Substitutions in a minibinder against a Hyphomicrobiales response regulator

The target was a Hyphomicrobiales response regulator with CheY-like receiver, AAA-type ATPase, and DNA-binding domains.

Target sequence, possibly a single domain: MRILILEDDPWIATDLQAILESEGHEIVDSLSSLDEAFRHLDDGFDCALLDIDVIGGKSFGVAEALAARRIPFVFVSASQPSDLPQTLRQAAFVAKPFEERTLLESVDHLSLNRLPC

Starting binder sequence: SPKEENERKMEELLQMLVTAYQMIREGRLDQAFKDLLQEILAVYRKIDKKSPAFIKAAPYINSMLNRVIKAWQ

All structures and binding effects described here were computed, not measured.

The first candidate changed the binder's leucine 13 to glutamate, arginine 25 to alanine and tyrosine 60 to asparagine. Leu13 had touched target Trp11, Arg25 had formed a salt bridge with target Glu21, and Tyr60 had lain against target Trp11, Ile12, Asp15, Pro97 and Phe98. Predicted target engagement was greatly reduced relative to the starting design, which remained the incumbent, or best design so far. No reliable bound arrangement emerged, perhaps because nonpolar packing and a charge pair were removed together.

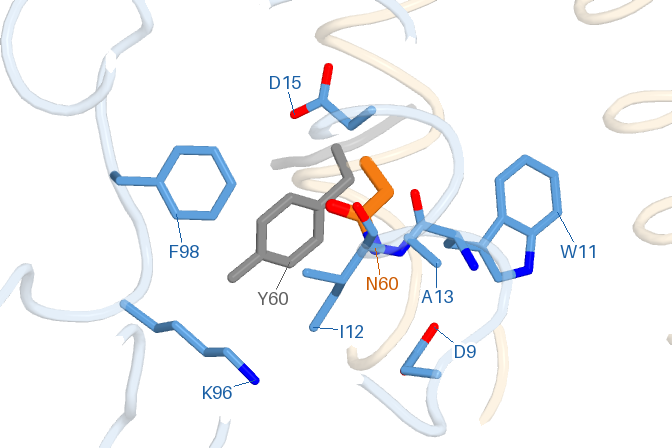
Tyrosine 60 to asparagine, overlaid on the earlier pose, with the old side chain gray, the new one orange, and target residues including Trp11, Ile12, Asp15 and Phe98 blue. Dashes in these pictures mark polar contacts in a single prediction; some don't hold up in repeat predictions, and the text doesn't count them.

The next candidate changed leucine 17 to phenylalanine and tyrosine 21 to asparagine, both in the binder's first helix. Leu17 had only grazed target Trp11, while Tyr21 had rested on target Ala18. The pair made predicted binding much stronger and was carried forward. Phe17 now packed against Trp11, while Asn21 merely brushed target Thr14 and Ala18. Binder Arg25 added packing against target Glu21, and binder Arg67 gained a salt bridge to target Asp15. The aromatic ring plausibly covered the tryptophan better, though neither substitution was tested alone.

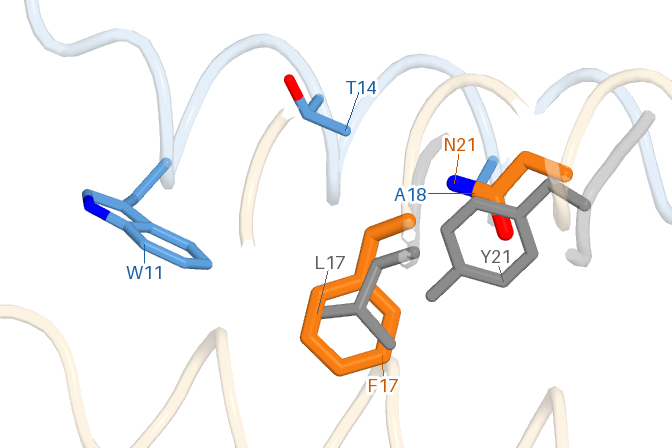
Leucine 17 to phenylalanine and tyrosine 21 to asparagine, with target Trp11, Thr14 and Ala18.

In the binder's third helix, methionine 64 to leucine replaced a residue touching target Trp11, Thr14 and Asp15. This rendered the binder stickier toward the target in the prediction, and the candidate became the incumbent. Leu64 kept the same partners, so the contacts did not explain the gain. Being less flexible, leucine may have given up less freedom on binding.

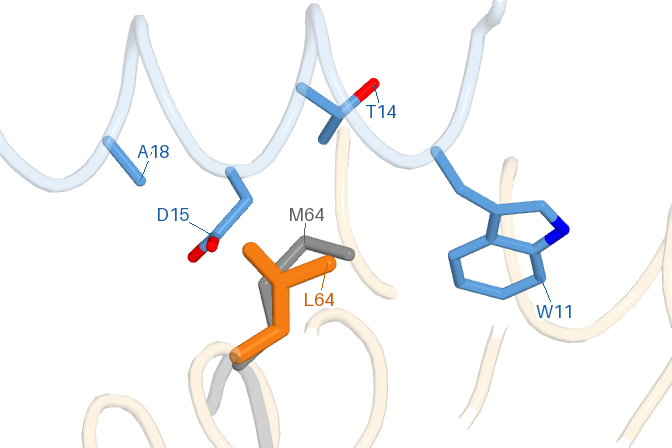
Methionine 64 to leucine, with target Trp11, Thr14, Asp15 and Ala18.

Leucine 64 to isoleucine then put an isomer against the same target residues. Following this substitution, modelled binding was about the same, and leucine stayed. Ile64 touched target Thr14 and Asp15 but no longer Trp11, suggesting some latitude in the shape of this nonpolar side chain.

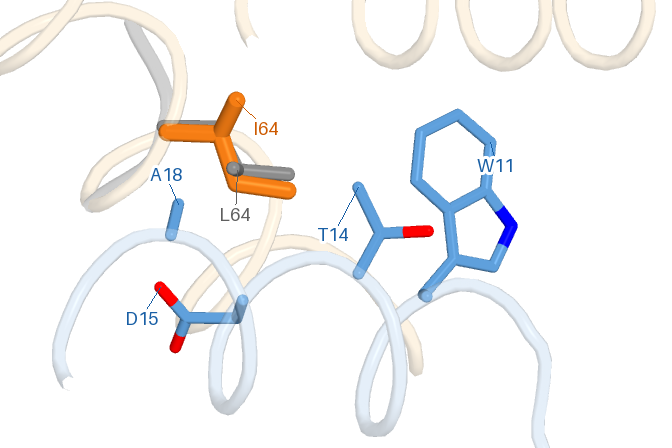
Leucine 64 to isoleucine, with target Trp11, Thr14, Asp15 and Ala18.

Another candidate combined leucine 13 to methionine, leucine 14 to phenylalanine and alanine 57 to isoleucine. All the old residues had touched target Trp11, with Leu14 also reaching target Pro10 and Thr14. Predicted binding was worse than the incumbent's. Phe14 and Ile57 kept those partners, but Met13 hardly reached Trp11, and binder Met10 and Tyr60 lost contact with it. The larger side chains may have crowded their neighbours off the ring.

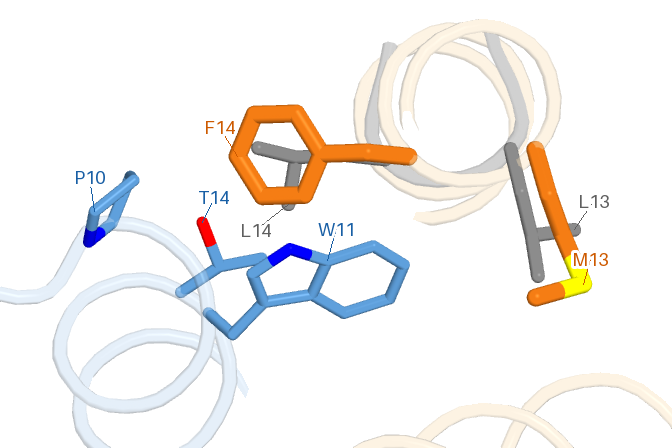
Leucine 14 to phenylalanine and leucine 13 to methionine, with target Pro10, Trp11 and Thr14.

Next came leucine 14 to tyrosine, isoleucine 61 to methionine and arginine 67 to tyrosine. Leu14 and Ile61 had bordered target Trp11, while Arg67 had formed salt bridges with target Asp15 and Glu100 and lain along Ala18 and Ile19. Computed engagement fell far below the incumbent's. Met61 still met Trp11, Tyr14 lost target Thr14, and Tyr67 rested on target Ala18 and Ser22 without salt bridges. Removing a positive charge beside acidic residues probably contributed.

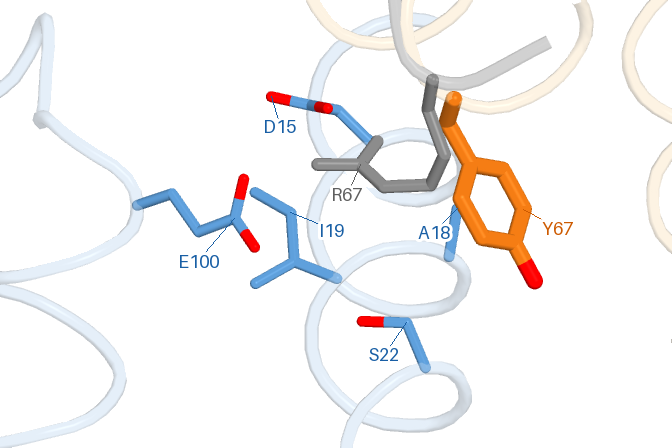
Arginine 67 to tyrosine, with target Asp15, Ala18, Ile19, Ser22 and Glu100.

Leucine 13 to alanine, leucine 14 to glutamine and arginine 67 to proline again altered neighbours of target Trp11 and the partner of target Asp15 and Glu100. Together they made predicted binding much weaker, and the binder could not be placed with confidence. Nonpolar surface and charge were both lost, and proline, which lacks a backbone amide hydrogen, may have disrupted the third helix.

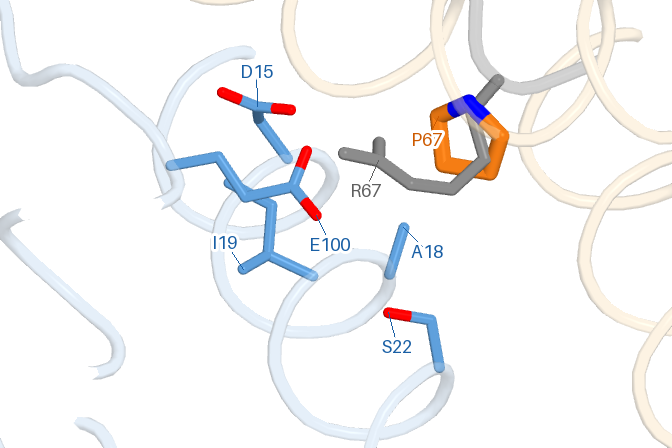
Arginine 67 to proline, overlaid on the earlier pose, with target Asp15, Ala18, Ile19, Ser22 and Glu100.

Arginine 25 to histidine and tyrosine 60 to phenylalanine changed the partner of target Glu21 and the ring spanning the target's Trp11 helix and Pro97 loop. The pair rendered the modelled binder far less sticky, with no dependable pose. Histidine is shorter than arginine and mostly uncharged, while phenylalanine lacks tyrosine's hydroxyl, so either difference could have mattered.

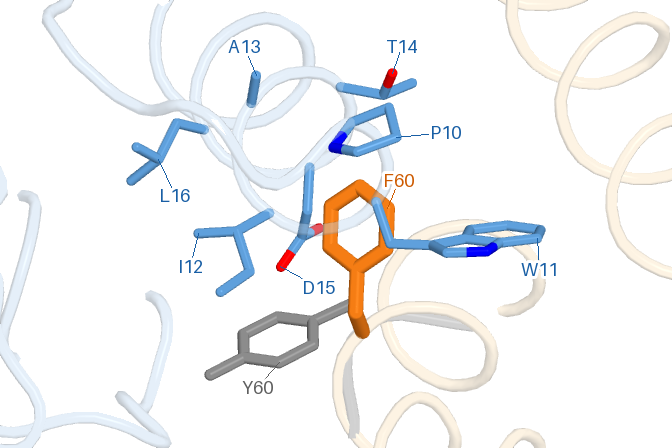
Tyrosine 60 to phenylalanine, overlaid on the earlier pose, with target Pro10 through Leu16.

Tyrosine 60 to phenylalanine was also combined with leucine 14 to proline and arginine 67 to alanine. Tyr60 and Leu14 had packed against target Trp11, and Arg67 had paired with target Asp15 and Glu100. Following these substitutions, the complex showed severely impaired predicted binding. Its geometry was uncertain, but a distorted first helix, the missing hydroxyl and the lost charge were all possible causes.

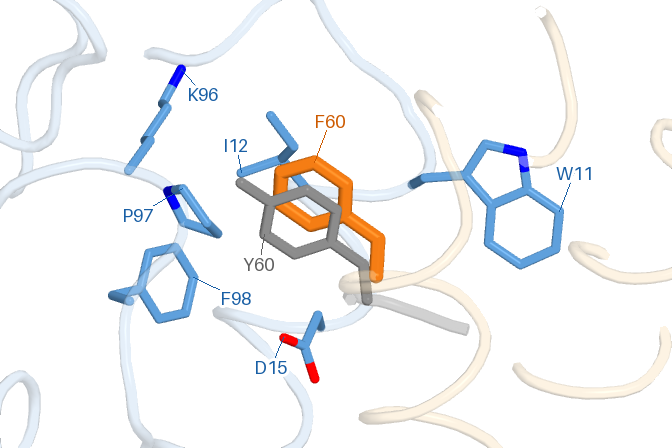
Tyrosine 60 to phenylalanine, overlaid on the earlier pose, with target Trp11, Ile12, Asp15 and Lys96 through Phe98.

Leucine 14 to phenylalanine and leucine 64 to histidine replaced residues that met target Trp11 and Thr14 from different helices. Expected binding was far worse than the incumbent's, and no trustworthy pose was found. Polar histidine may have been ill suited to a site that had accepted methionine, leucine and isoleucine, although its effect was not isolated.

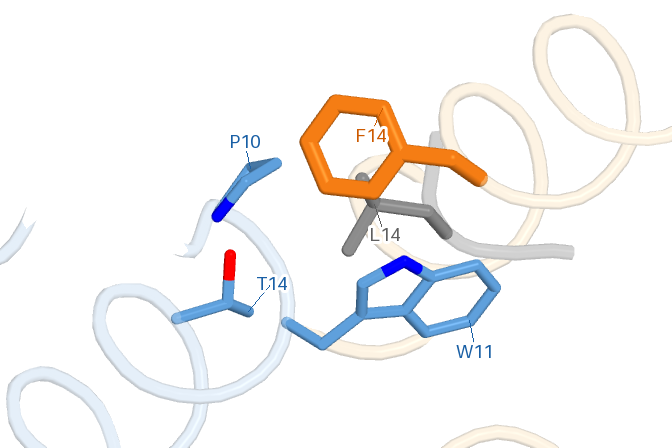
Leucine 14 to phenylalanine, with target Pro10, Trp11 and Thr14.

Leucine 13 to isoleucine, leucine 14 to phenylalanine and tyrosine 60 to tryptophan each changed a neighbour of target Trp11. Predicted engagement was sharply reduced relative to the incumbent. Ile13 only skimmed Trp11, Phe14 kept the old partners, and Trp60 lost target Phe98. Nonpolar character alone was apparently not enough without the matching shape.

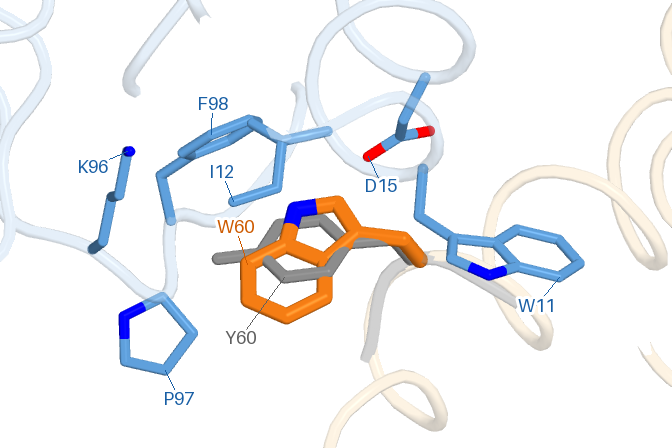
Tyrosine 60 to tryptophan, with target Trp11, Ile12, Asp15 and Lys96 through Phe98.

Phenylalanine 17 to proline, tried alone, replaced a ring that lay against target Trp11. It made computed binding much weaker and left the binder's placement uncertain. Proline probably both removed the aromatic contact and strained the first helix.

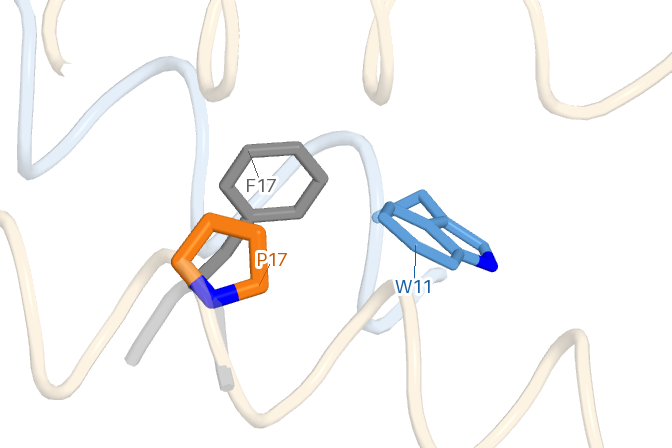
Phenylalanine 17 to proline, overlaid on the earlier pose, with target Trp11.

The next candidate carried arginine 25 to lysine, proline 52 to glutamate and tryptophan 72 to alanine. Arg25 had paired with target Glu21, whereas Pro52 and Trp72, in the third helix, had made no lasting target contact. The set rendered the binder stickier in the prediction, and all three substitutions entered the incumbent. Lys25 preserved the packing and salt bridge, Glu52 and Ala72 stayed off the interface, and binder Arg67 gained a hydrogen bond to target Ser22. An indirect effect on the third helix was possible, but no single substitution could be credited.

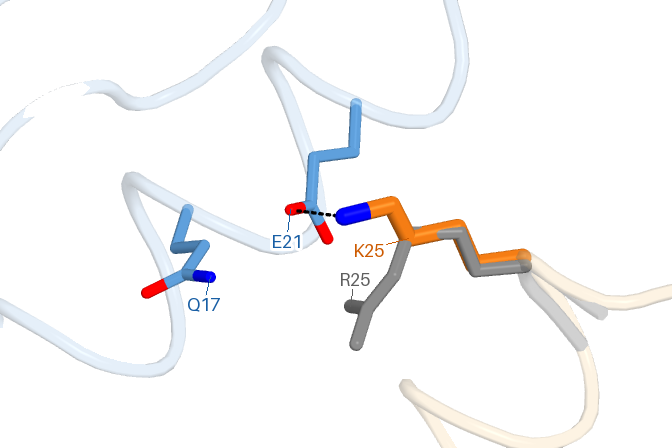
Arginine 25 to lysine, with target Gln17 and Glu21.

Leucine 14 to phenylalanine, lysine 56 to glutamate and leucine 64 to alanine followed. Both leucines had touched target Trp11 and Thr14, while Lys56 had no consistent partner. After these substitutions, modelled binding was greatly impaired, with no reliable pose. Alanine may have left a hollow where Leu64 had been, though the other changes could have contributed.

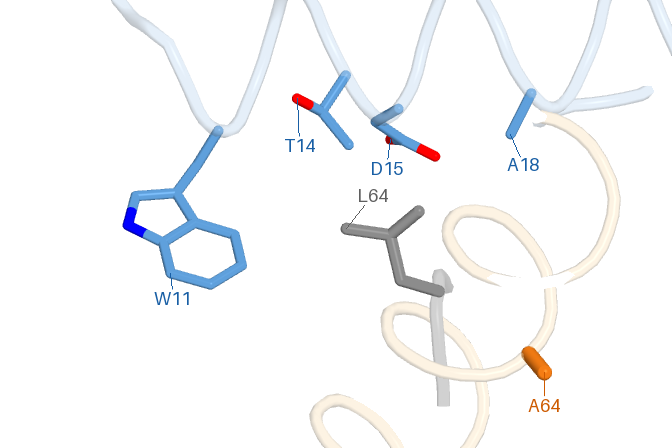
Leucine 64 to alanine, with target Trp11, Thr14, Asp15 and Ala18.

Leucine 14 to phenylalanine was then paired with tyrosine 60 to valine. Both old residues had met target Trp11, and Tyr60 had also reached target Pro97 and Phe98. Predicted binding was far worse than the incumbent's. The binder shifted, neither new residue held a steady contact, and binder Pro59 left Pro97. Valine was probably too short to span the target's helix and loop.

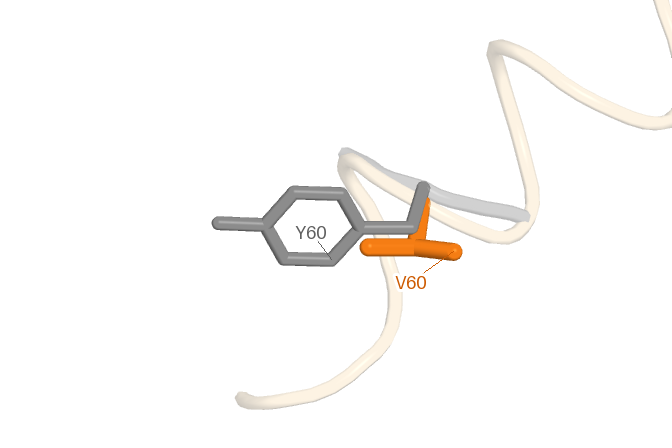
Tyrosine 60 to valine, with the old binder overlaid on the new pose and no target residue near enough to draw.

Tyrosine 60 to phenylalanine was tried alone, removing only the hydroxyl from the ring that touched target Trp11, Ile12, Asp15, Pro97 and Phe98. Computed engagement dropped far below the incumbent's, and no convincing pose remained. This suggested that the hydroxyl mattered, and that its loss could have sufficed to harm the earlier candidates carrying Phe60. The contacts showed no hydrogen bond from Tyr60, however, so they did not explain why.

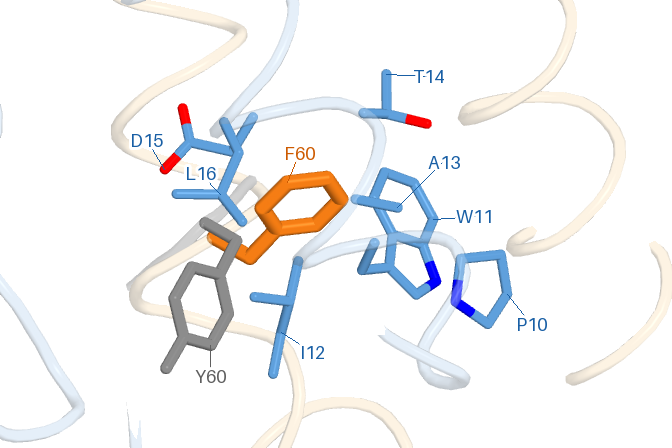
Tyrosine 60 to phenylalanine, overlaid on the earlier pose, with target Pro10 through Leu16.

Leucine 14 to tryptophan enlarged the side chain lying against target Pro10, Trp11 and Thr14. It made predicted binding little different, and leucine stayed. Trp14 packed against Pro10 and Trp11 and formed hydrogen bonds to Thr14 and the Pro10 backbone, perhaps only replacing bonds to water. Since so large a ring was tolerated, bulk at this position alone seemed unlikely to explain the candidates with Phe14 or Tyr14, all of which carried other substitutions.

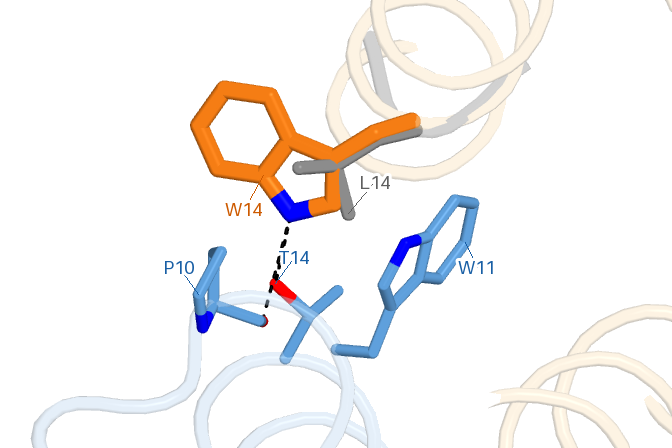
Leucine 14 to tryptophan, with target Pro10, Trp11 and Thr14.

The best design overall carried Phe17, Asn21, Lys25, Glu52, Leu64 and Ala72. Its interface was confidently modelled, and its predicted binding was far better than the starting design's.

Final binder sequence: SPKEENERKMEELLQMFVTANQMIKEGRLDQAFKDLLQEILAVYRKIDKKSEAFIKAAPYINSLLNRVIKAAQ

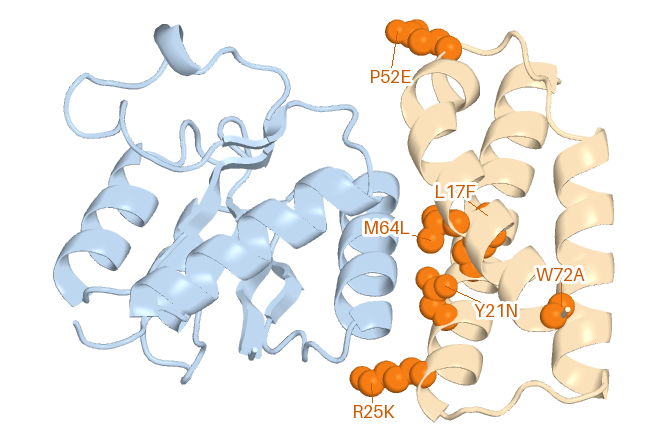
The whole final complex, with the target pale blue, the binder pale orange and side chains that differ from the start as orange spheres.

Against this target, the predictions favored a binder that surrounded target Trp11 with fitted nonpolar side chains: Met10, Leu13, Leu14 and Phe17 from the first helix, and Ala57, Ile61 and Leu64 from the third. Leucine or isoleucine suited position 64, and position 14 accepted leucine or tryptophan. Position 60 called for tyrosine, which joined binder Pro59 in reaching the target's Pro97 loop. Around this core, the favored design offered a positive residue at 25 for target Glu21, Ser63 to hydrogen-bond with target Asp15, and Arg67 for target Glu100 and Ser22.

The predictions most directly disfavored removing the Tyr60 hydroxyl or placing proline at position 17. With less certainty, because the substitutions came in groups, they also argued against proline at 14 or 67, small or polar replacements around target Trp11, enlarging several of its neighbours at once, and giving up the positive charge at binder position 25 or 67.